The target is a GP-PDE domain-containing protein from leotiomyceta.

Target sequence: MSNQISSPVVNASGKTRLRQSLEQAKSRQGPSVGQWLEFPGYTLARTIAPLGEDWVLIDCEHGNIDDNAMYLQIGAISSSGVSPIVRVPASEPWMFKRVLDAGAHGIMVPMCETKEQAEAIVKACKYPSREWPNGVRGAGAMFAPAAFNQNGRDYLLSANTNVMICVQIESRTAVENVEAIASVEGIDMLFIGPNDLASSMGYVAFDHASIPEVQEATKKVLKAALDAGKYAGHFALSAEAAAKKYNDGFHFVNCGADIVAVTAWMSKEMATLRTLVAAGEGPSKTNGVTNGESKVGLENKSAQVNYN

Starting binder sequence: MSKIQLLTADVLDKARHMANLIGGESGAYYNRKVDASEREFADLLENEPDNLAKLQALFDKVAEIHQSALETKFPI

Predicted complex (target, then binder):
């Protein structure tokens, strides 16, 4: 008996863990879940990849990650049995070449607004073939087959199917065109960037979840993807938000990001330490000053509560 | 304590921590939202502890507050 937990990162036909997890999510047997990297580093990626997620996204758009760091992280992630996905900084064909030749199992292209833009993305990502006569990806992918645990021939024969192409829907214009974008053969997934979407609609980006117009747009994007037989993804920095979006019908969700994990955990420990040592304050720290403001110069309520 | 009650308490703690980490006016904005939600939670625990629909609605609201605070701190 086989199952996705015990499967290699790429099965015998070249199907990636990413694609297996998306199929799992489509049948509602659990989300395609991942983590998001903003920091560079082989060791960081090696540490994060085995934590139970199906994929790890290398963020070359907003992360401190150049091409060499991307290559190293693709190697760390794929060798850990997990699918590397790369978000490119922009919709530029030369960027797609770098990502795909590095061995990404999927590519995420930000700010896709029109059917024509989606078609150009597909054309740039596909090898020419009978199915994709207009594909323009060059066959010289020296390093990509290893990230799929394939030889060069098997990679060349399967890449047009196995590489996942995702575009982000994150503007009013993109939402207006979403059915047309979803219809594009070769686009596998629509991903909602809710902050940019809210900003494009004239709202405070981080309030997106409470804004009815943004939520209606989100539902429209999800419906368009589902109607076209495509996957839908949504950004989330917490398990609770990720679960909500999966339960709403999305397939692909992140469950945090490296910078969040580092900052939240370490800051919580620091706050706890400050509270514990304040409870043991010596006479010099409690020298009769009774003003509440000066002895609690921090506005951290959790530090104040820990001893009471 | 029910599972939804435990999860709600956990998310409230996380949202509070993030609001405090943000600080300033933006942190105060999130702390006010957490304050209101903690009062609602306390009221539900005292007066309607088995009202799963209201507990779920509160959990969803606090989860949104927490996510918004995370995005404020980490604009990814």
């Amino acid at each position: 008996m086989s199952n996705q937990i015990s499967s290699p990162v790429v099965n015998a036909s070249g199907k990636t863990r990413l694609r297996q997890s998306l199929e799992q999510a489509k049948s509602r047997q659990g989300p395609s879940v991942g983590q998001w990297l903003e920091f560079p580093g082989y060791t960081l990626a090696r540490t994060i990849a085995p934590l139970g997620e199906d994929w790890v996204l290398i963020d070359c758009e907003h992360g401190n990650i150049d091409d060499n760091a991307m290559y190293l992280q693709i190697g760390a992630i794929s060798s850990s049995g997990v699918s590397p996905i790369v978000r490119v900084p922009a919709s530029e064909p030369w960027m797609f070449k770098r990502v795909l030749d590095a061995g990404a199992h999927g590519i995420m292209v930000p700010m896709c607004e029109t059917k024509e833009q989606a078609e150009a993305i597909v054309k740039a990502c596909k090898y020419p073939s009978r199915e994709w006569p207009n594909g323009v990806r060059g066959a010289g992918a020296m390093f990509a087959p290893a990230a799929f645990n394939q030889n060069g021939r098997d990679y060349l024969l399967s890449a047009n199917t196995n590489v996942m192409i995702c575009v982000q829907i994150e503007s009013r214009t993109a939402v207006e065109n979403v059915e047309a974008i979803a219809s594009v053969e070769g686009i596998d997934m629509l991903f909602i960037g809710p902050n940019d979407l809210a900003s494009s609609m004239g709202y405070v980006a981080f309030d997106h979840a409470s804004i009815p117009e943004v939520q209606e747009a989100t539902k429209k994007v999800l419906k368009a993807a589902l109607d076209a037989g495509k996957y839908a993804g949504h950004f989330a920095l917490s398990a609770e938000a990720a679960a909500k979006k999966y339960n709403d019908g999305f397939h692909f969700v992140n469950c945090g990001a490296d910078i969040v994990a580092v900052t939240a955990w370490m800051s919580k420990e620091m706050a706890t330490l400050r509270t514990l040592v304040a409870a043991g304050e010596g006479p010099s720290k409690t020298n009769g000053v009774t003003n509440g403001e000066s002895k609690v110069g921090l506005e951290n309520k959790s530090a104040q509560v820990n001893y009471n | 304590m029910s599972k939804i009650q435990l999860l709600t308490a956990d998310v409230l703690d996380k949202a509070r921590h993030m609001a405090n980490l943000i600080g300033g006016e933006s942190g105060a904005y999130y702390n006010r939202k957490v304050d209101a939600s903690e009062r609602e939670f306390a009221d539900l625990l005292e007066n309607e502890p088995d009202n799963l629909a209201k507990l779920q609605a509160l959990f969803d609201k606090v989860a949104e507050i927490h996510q918004s605070a995370l995005e404020t701190k980490f604009p990814i």

All structures and changes in binding described here are computed, not measured.

## Variant 1: V34I/H66Y

Binder Val34, in helix 2, has no steady target contact, while His66, in helix 3, only grazes target Ser238 and Glu240. Carrying V34I/H66Y, the binder is predicted to interact more strongly than the starting design, and it becomes the running best.

Tyr66 rests against target Ser238, and binder Ala63 now reaches target Glu240. Ile34 still makes no steady contact. The larger aromatic ring may fill out the interface, though the gain cannot be assigned to either substitution alone.

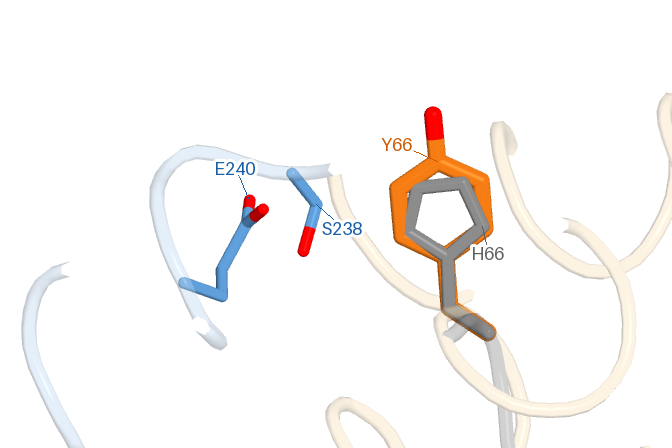
H66Y beside target Ser238 and Glu240, with the old side chain gray, the new one orange and target residues blue. The close-ups each come from a single predicted structure, whose polar contacts are dashed; the text counts only contacts that most of the models share.

## Variant 2: Y66Q/E71R

Binder Tyr66 lies against target Ser238. Glu71, further along helix 3, contacts target Phe206 and His208 and hydrogen-bonds to the latter. For Y66Q/E71R, predicted binding moves sharply downward, and the running best stays.

Gln66 only brushes the target. Arg71 leaves target Phe206 and His208 for Pro194 and Asn195, hydrogen-bonding to Asn195. Binder Tyr29 picks up target Asp207, but binder Gln67 loses its hydrogen bonds to target Ser238. The missing ring, the charge reversal or both may unsettle helix 3.

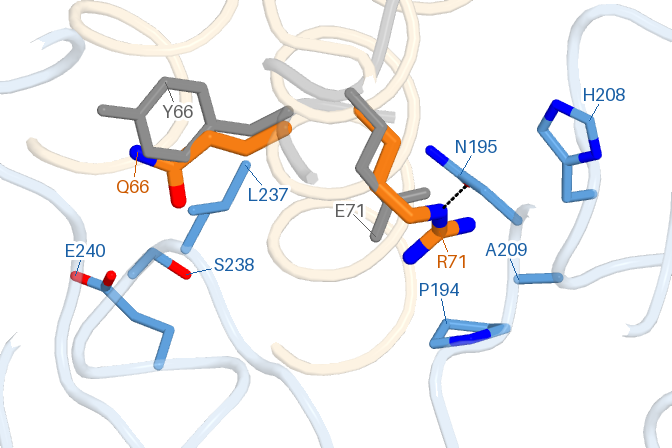
Y66Q/E71R with target Pro194, Asn195, His208, Ser238 and Glu240.

## Variant 3: K14R

Binder Lys14, in helix 1, forms a salt bridge with target Glu240. With K14R in place, the binder is predicted to roughly match the running best, and the substitution is not kept.

Arg14 makes the same bridge, and binder Leu21 gains a contact with target Ser267. Either positive side chain seems able to pair with the glutamate.

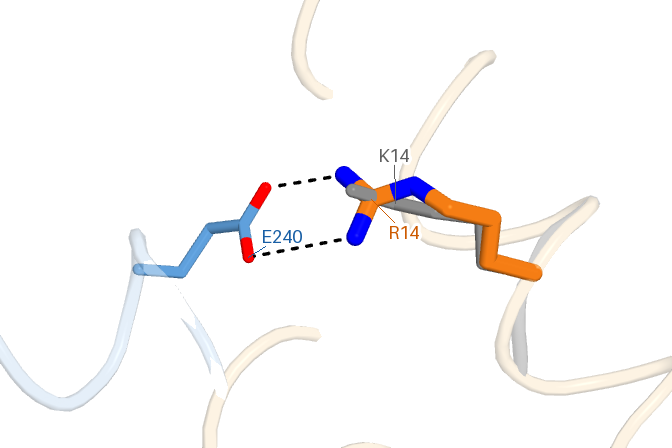
K14R beside target Glu240.

## Variant 4: M18K/I76V

Binder Met18, in helix 1, lightly touches target Ala264. The C-terminal Ile76 sits against target Trp36, Glu38 and Phe235, and its backbone hydrogen-bonds to target Arg87. Carrying M18K/I76V, the binder forms a far weaker predicted interaction than the running best, so both substitutions are dropped.

The variant cannot be placed reliably on the target, leaving its contacts unknown. Lysine may put a charge in a nonpolar setting, or valine may be too short to fill the space by the target's aromatic rings.

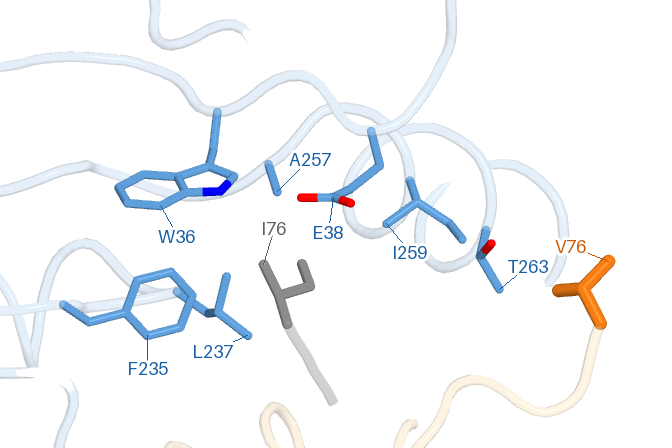
I76V, laid onto the earlier design's pose, near target Trp36, Glu38 and Phe235.

## Variant 5: L70D/E71N

In helix 3, binder Leu70 leans on target Leu237, and Glu71 holds its contacts with target Phe206 and His208. The computed direction of binding for L70D/E71N is steeply downward, and the running best is unchanged.

Asp70 still touches target Leu237, and Asn71 keeps Phe206 and the hydrogen bond to His208. Binder Ser68 gains a hydrogen bond to target Asp207, but binder Gln67 loses its hold on target Ala236 and Leu237. A carboxylate is a poor partner for leucine, which could explain the fall, although removing the charge at position 71 may also contribute.

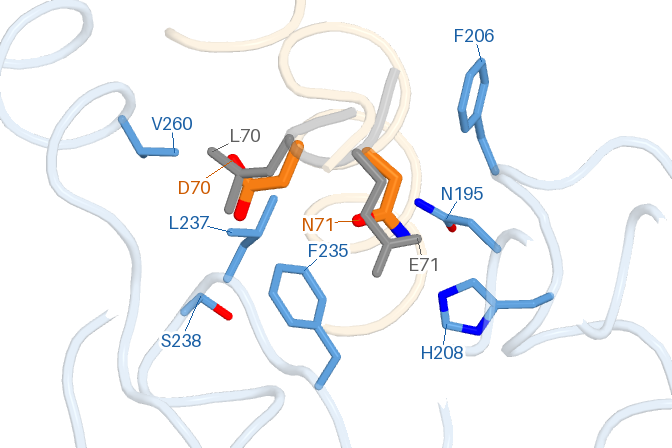
L70D/E71N with target Phe206, His208 and Leu237.

## Variant 6: Y29Q

Binder Tyr29, in helix 2, makes only glancing contact with target Asp207. With Y29Q in place, the modelled binder performs about as well as the running best, which is retained.

Gln29 has no steady target contact, suggesting that the ring adds little at this edge of the interface.

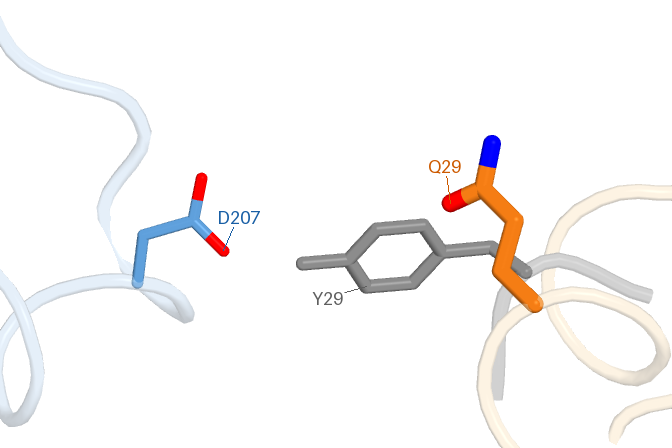
Y29Q near target Asp207.

## Variant 7: E71D

Binder Glu71 lies against target Phe206 and hydrogen-bonds to target His208. Carrying E71D, the binder forms a predicted interaction about equal to that of the running best, so Glu71 stays.

Asp71 preserves both interactions and also touches target Asn195. Binder Leu21 meets target Ser267, while two hydrogen bonds go: binder Gln67 to the target Ser238 side chain, and binder Ile76 to target Arg87. A shorter acid apparently serves here because it still reaches the histidine.

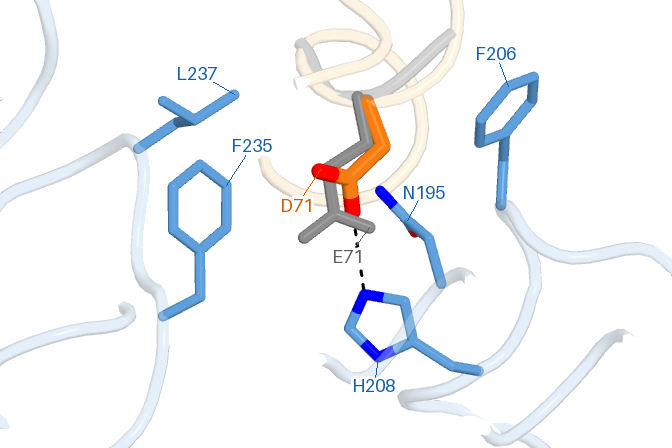
E71D with target Asn195, Phe206 and His208.

## Variant 8: V11L/T72S

Binder Val11, in helix 1, touches target Glu240, and Thr72, in helix 3, touches target Phe206. For V11L/T72S, predicted binding shows no clear shift, and neither substitution is carried forward.

Leu11 and Ser72 keep the same partners. Binder Leu21 gains target Ser267, and binder Ile76 loses its backbone hydrogen bond to target Arg87. These positions seem to tolerate modest changes in size, at least in combination.

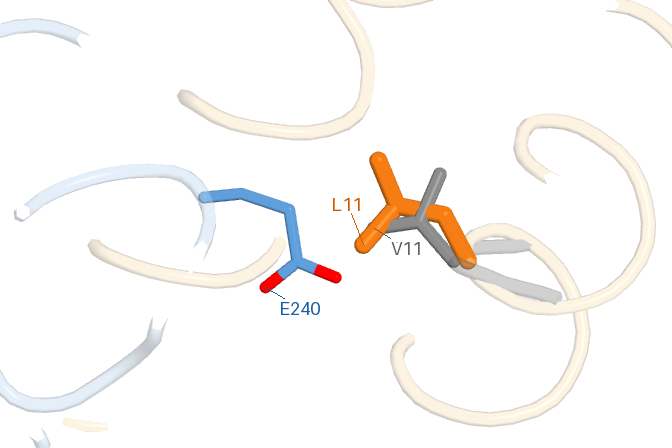
V11L beside target Glu240.

## Variant 9: A63K

Binder Ala63, in helix 3, sits against target Glu240. With A63K in place, the binder is predicted to underperform the running best by a wide margin, and alanine is kept.

Lys63 touches the glutamate but forms no salt bridge. Binder Phe59 loses target Glu240 and binder Gln67 loses target Ala236, although binder Leu21 gains target Ser267. The long side chain probably crowds a close approach between helix 3 and the target, despite the opposite charges.

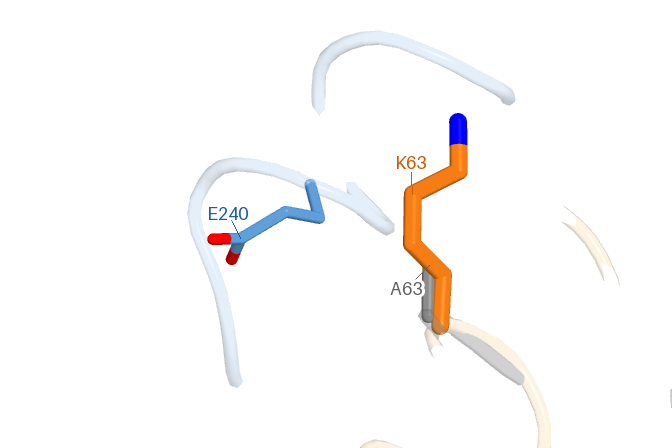
A63K beside target Glu240.

## Variant 10: Q67E

Binder Gln67, in helix 3, nestles against target Ala236, Leu237 and Ala241. It hydrogen-bonds to the backbone of target Leu237 and Ser238, and to the Ser238 side chain. Carrying Q67E, the binder forms a stronger predicted interaction than the running best and takes its place.

Glu67 makes the same contacts, so these alone do not explain the gain. A plausible reason is that a carboxylate, similar in shape to the amide, accepts hydrogen bonds more strongly from backbone NH groups and a serine hydroxyl.

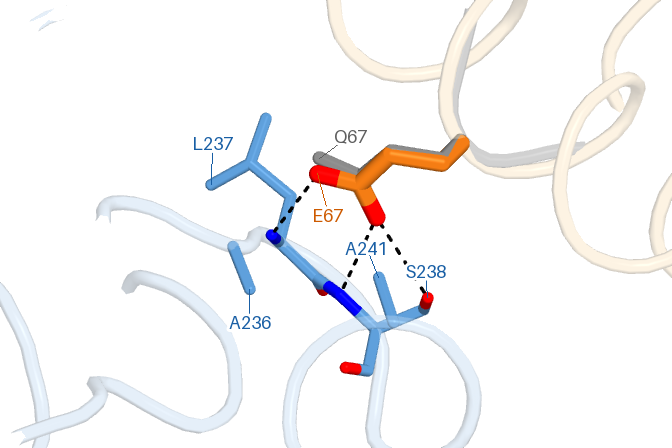
Q67E with target Ala236, Leu237, Ser238 and Ala241.

## Variant 11: K14R

In the running best, now V34I/H66Y/Q67E, binder Lys14 still pairs with target Glu240. The computed effect of K14R on binding is essentially flat, and lysine remains.

Arg14 again keeps the salt bridge, suggesting that the two basic residues are interchangeable here.

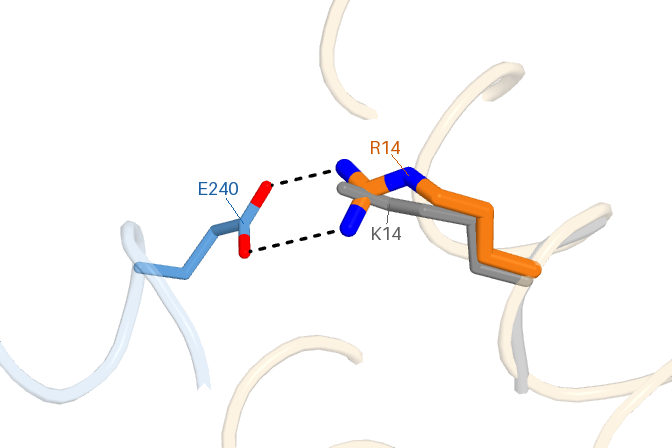
K14R with target Glu240.

## Variant 12: M18I

Binder Met18 just skims target Ala264. With M18I in place, the binder is expected to roughly match the running best, which stands.

Ile18 touches the alanine just as lightly, and binder Tyr66 adds a contact with target Glu240. Exchanging one hydrophobic residue for another probably matters little at so marginal a contact.

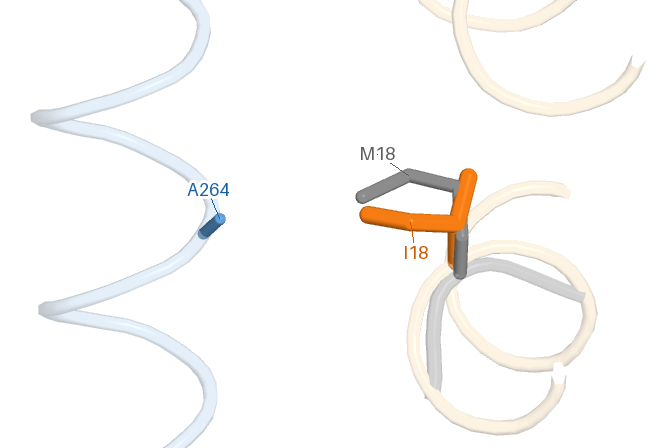
M18I near target Ala264.

## Variant 13: M18I/N51D

Binder Met18 lies at the fringe of target Ala264, and Asn51, in a binder loop, has no steady target contact. Carrying M18I/N51D, the binder forms a predicted interaction on a par with the running best, and neither substitution is adopted.

Ile18 again only grazes the alanine, and Asp51 gains no steady partner. The added charge is probably too far from the interface to matter.

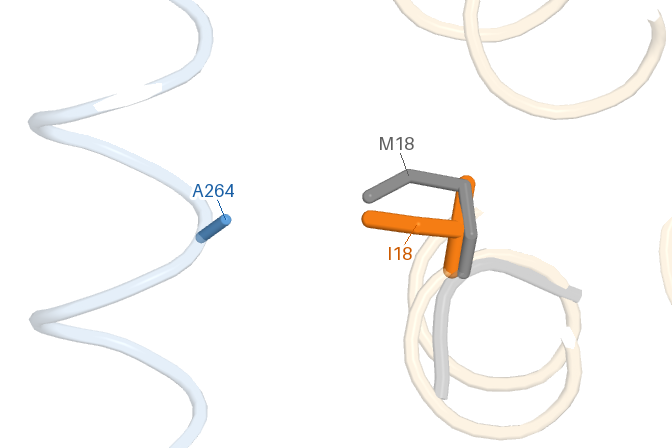
M18I with target Ala264.

## Variant 14: D13Y/F74A

Binder Asp13, in helix 1, forms a salt bridge with target Lys268. Phe74, in the C-terminal loop, covers target Ile259, Val260 and Thr263. For D13Y/F74A, predicted binding falls sharply, and the running best is kept.

Tyr13 touches the lysine but cannot form a salt bridge, and Ala74 contacts target Leu237 instead of the phenylalanine's patch. Binder His17 loses its packing against target Ser267 and its hydrogen bond to the Lys268 backbone, and binder Ile76 loses target Trp36. A new hydrogen bond from binder Tyr29 to target Asp207 does not compensate. The lost charge pair and the lost hydrophobic cover are both plausible causes.

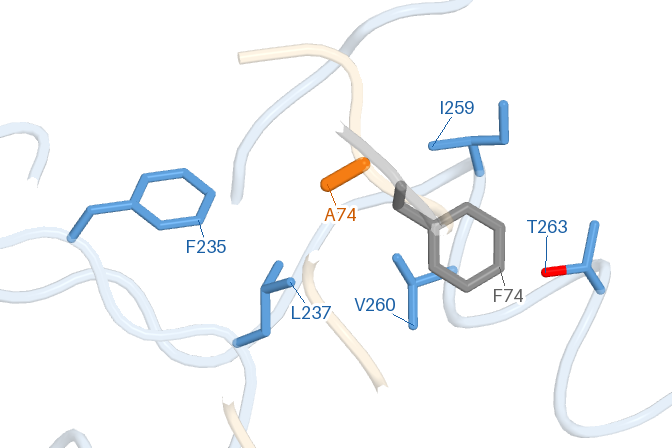
F74A with target Leu237, Ile259, Val260 and Thr263.

## The final design

The best design overall is variant 10, carrying V34I/H66Y/Q67E. It is predicted to bind better than the starting design, with a confidently modelled interface.

Final binder sequence: MSKIQLLTADVLDKARHMANLIGGESGAYYNRKIDASEREFADLLENEPDNLAKLQALFDKVAEIYESALETKFPI

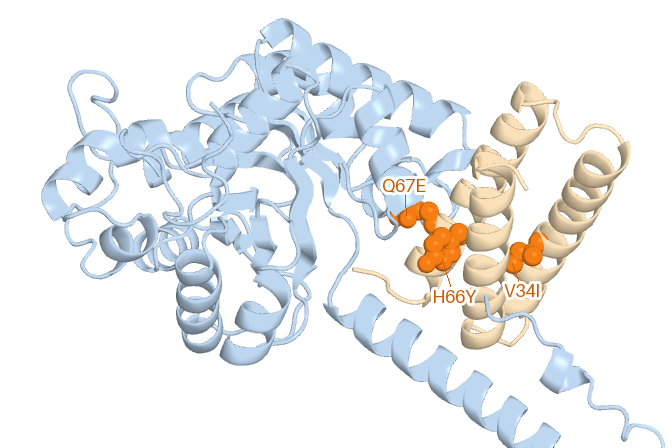
The final complex, with the target pale blue, the binder pale orange and side chains that differ from the start as orange spheres.

## What the target wants from a binder

The predictions favor an interface built on binder helix 3 and the C-terminal loop. Position 67 does better with glutamate than glutamine against target Ala236 to Ser238, and position 63 needs to stay small beside target Glu240. Either acid suits position 71, facing target His208. Tyr66 against target Ser238 is favored, though it arrived together with Ile34.

The models also favor keeping hydrophobic binder residues at Leu70 (on target Leu237), Phe74 (on Ile259, Val260 and Thr263) and Ile76 (on Trp36 and Phe235), though each was changed only as part of a pair. Helix 1 adds polar support: binder Asp13 pairs with target Lys268, His17 hydrogen-bonds to target Ser267 and Lys268, and lysine or arginine at 14 pairs with target Glu240. Binder positions 11, 18, 29, 51 and 72 tolerate the mild changes tried, without predicted gain.

The clearest thing to avoid is lysine at binder position 63. On the weaker evidence of paired substitutions, the predictions also disfavor charge at 18 or 70, loss of the acid at 13 or 71, and smaller side chains at 66, 74 or 76.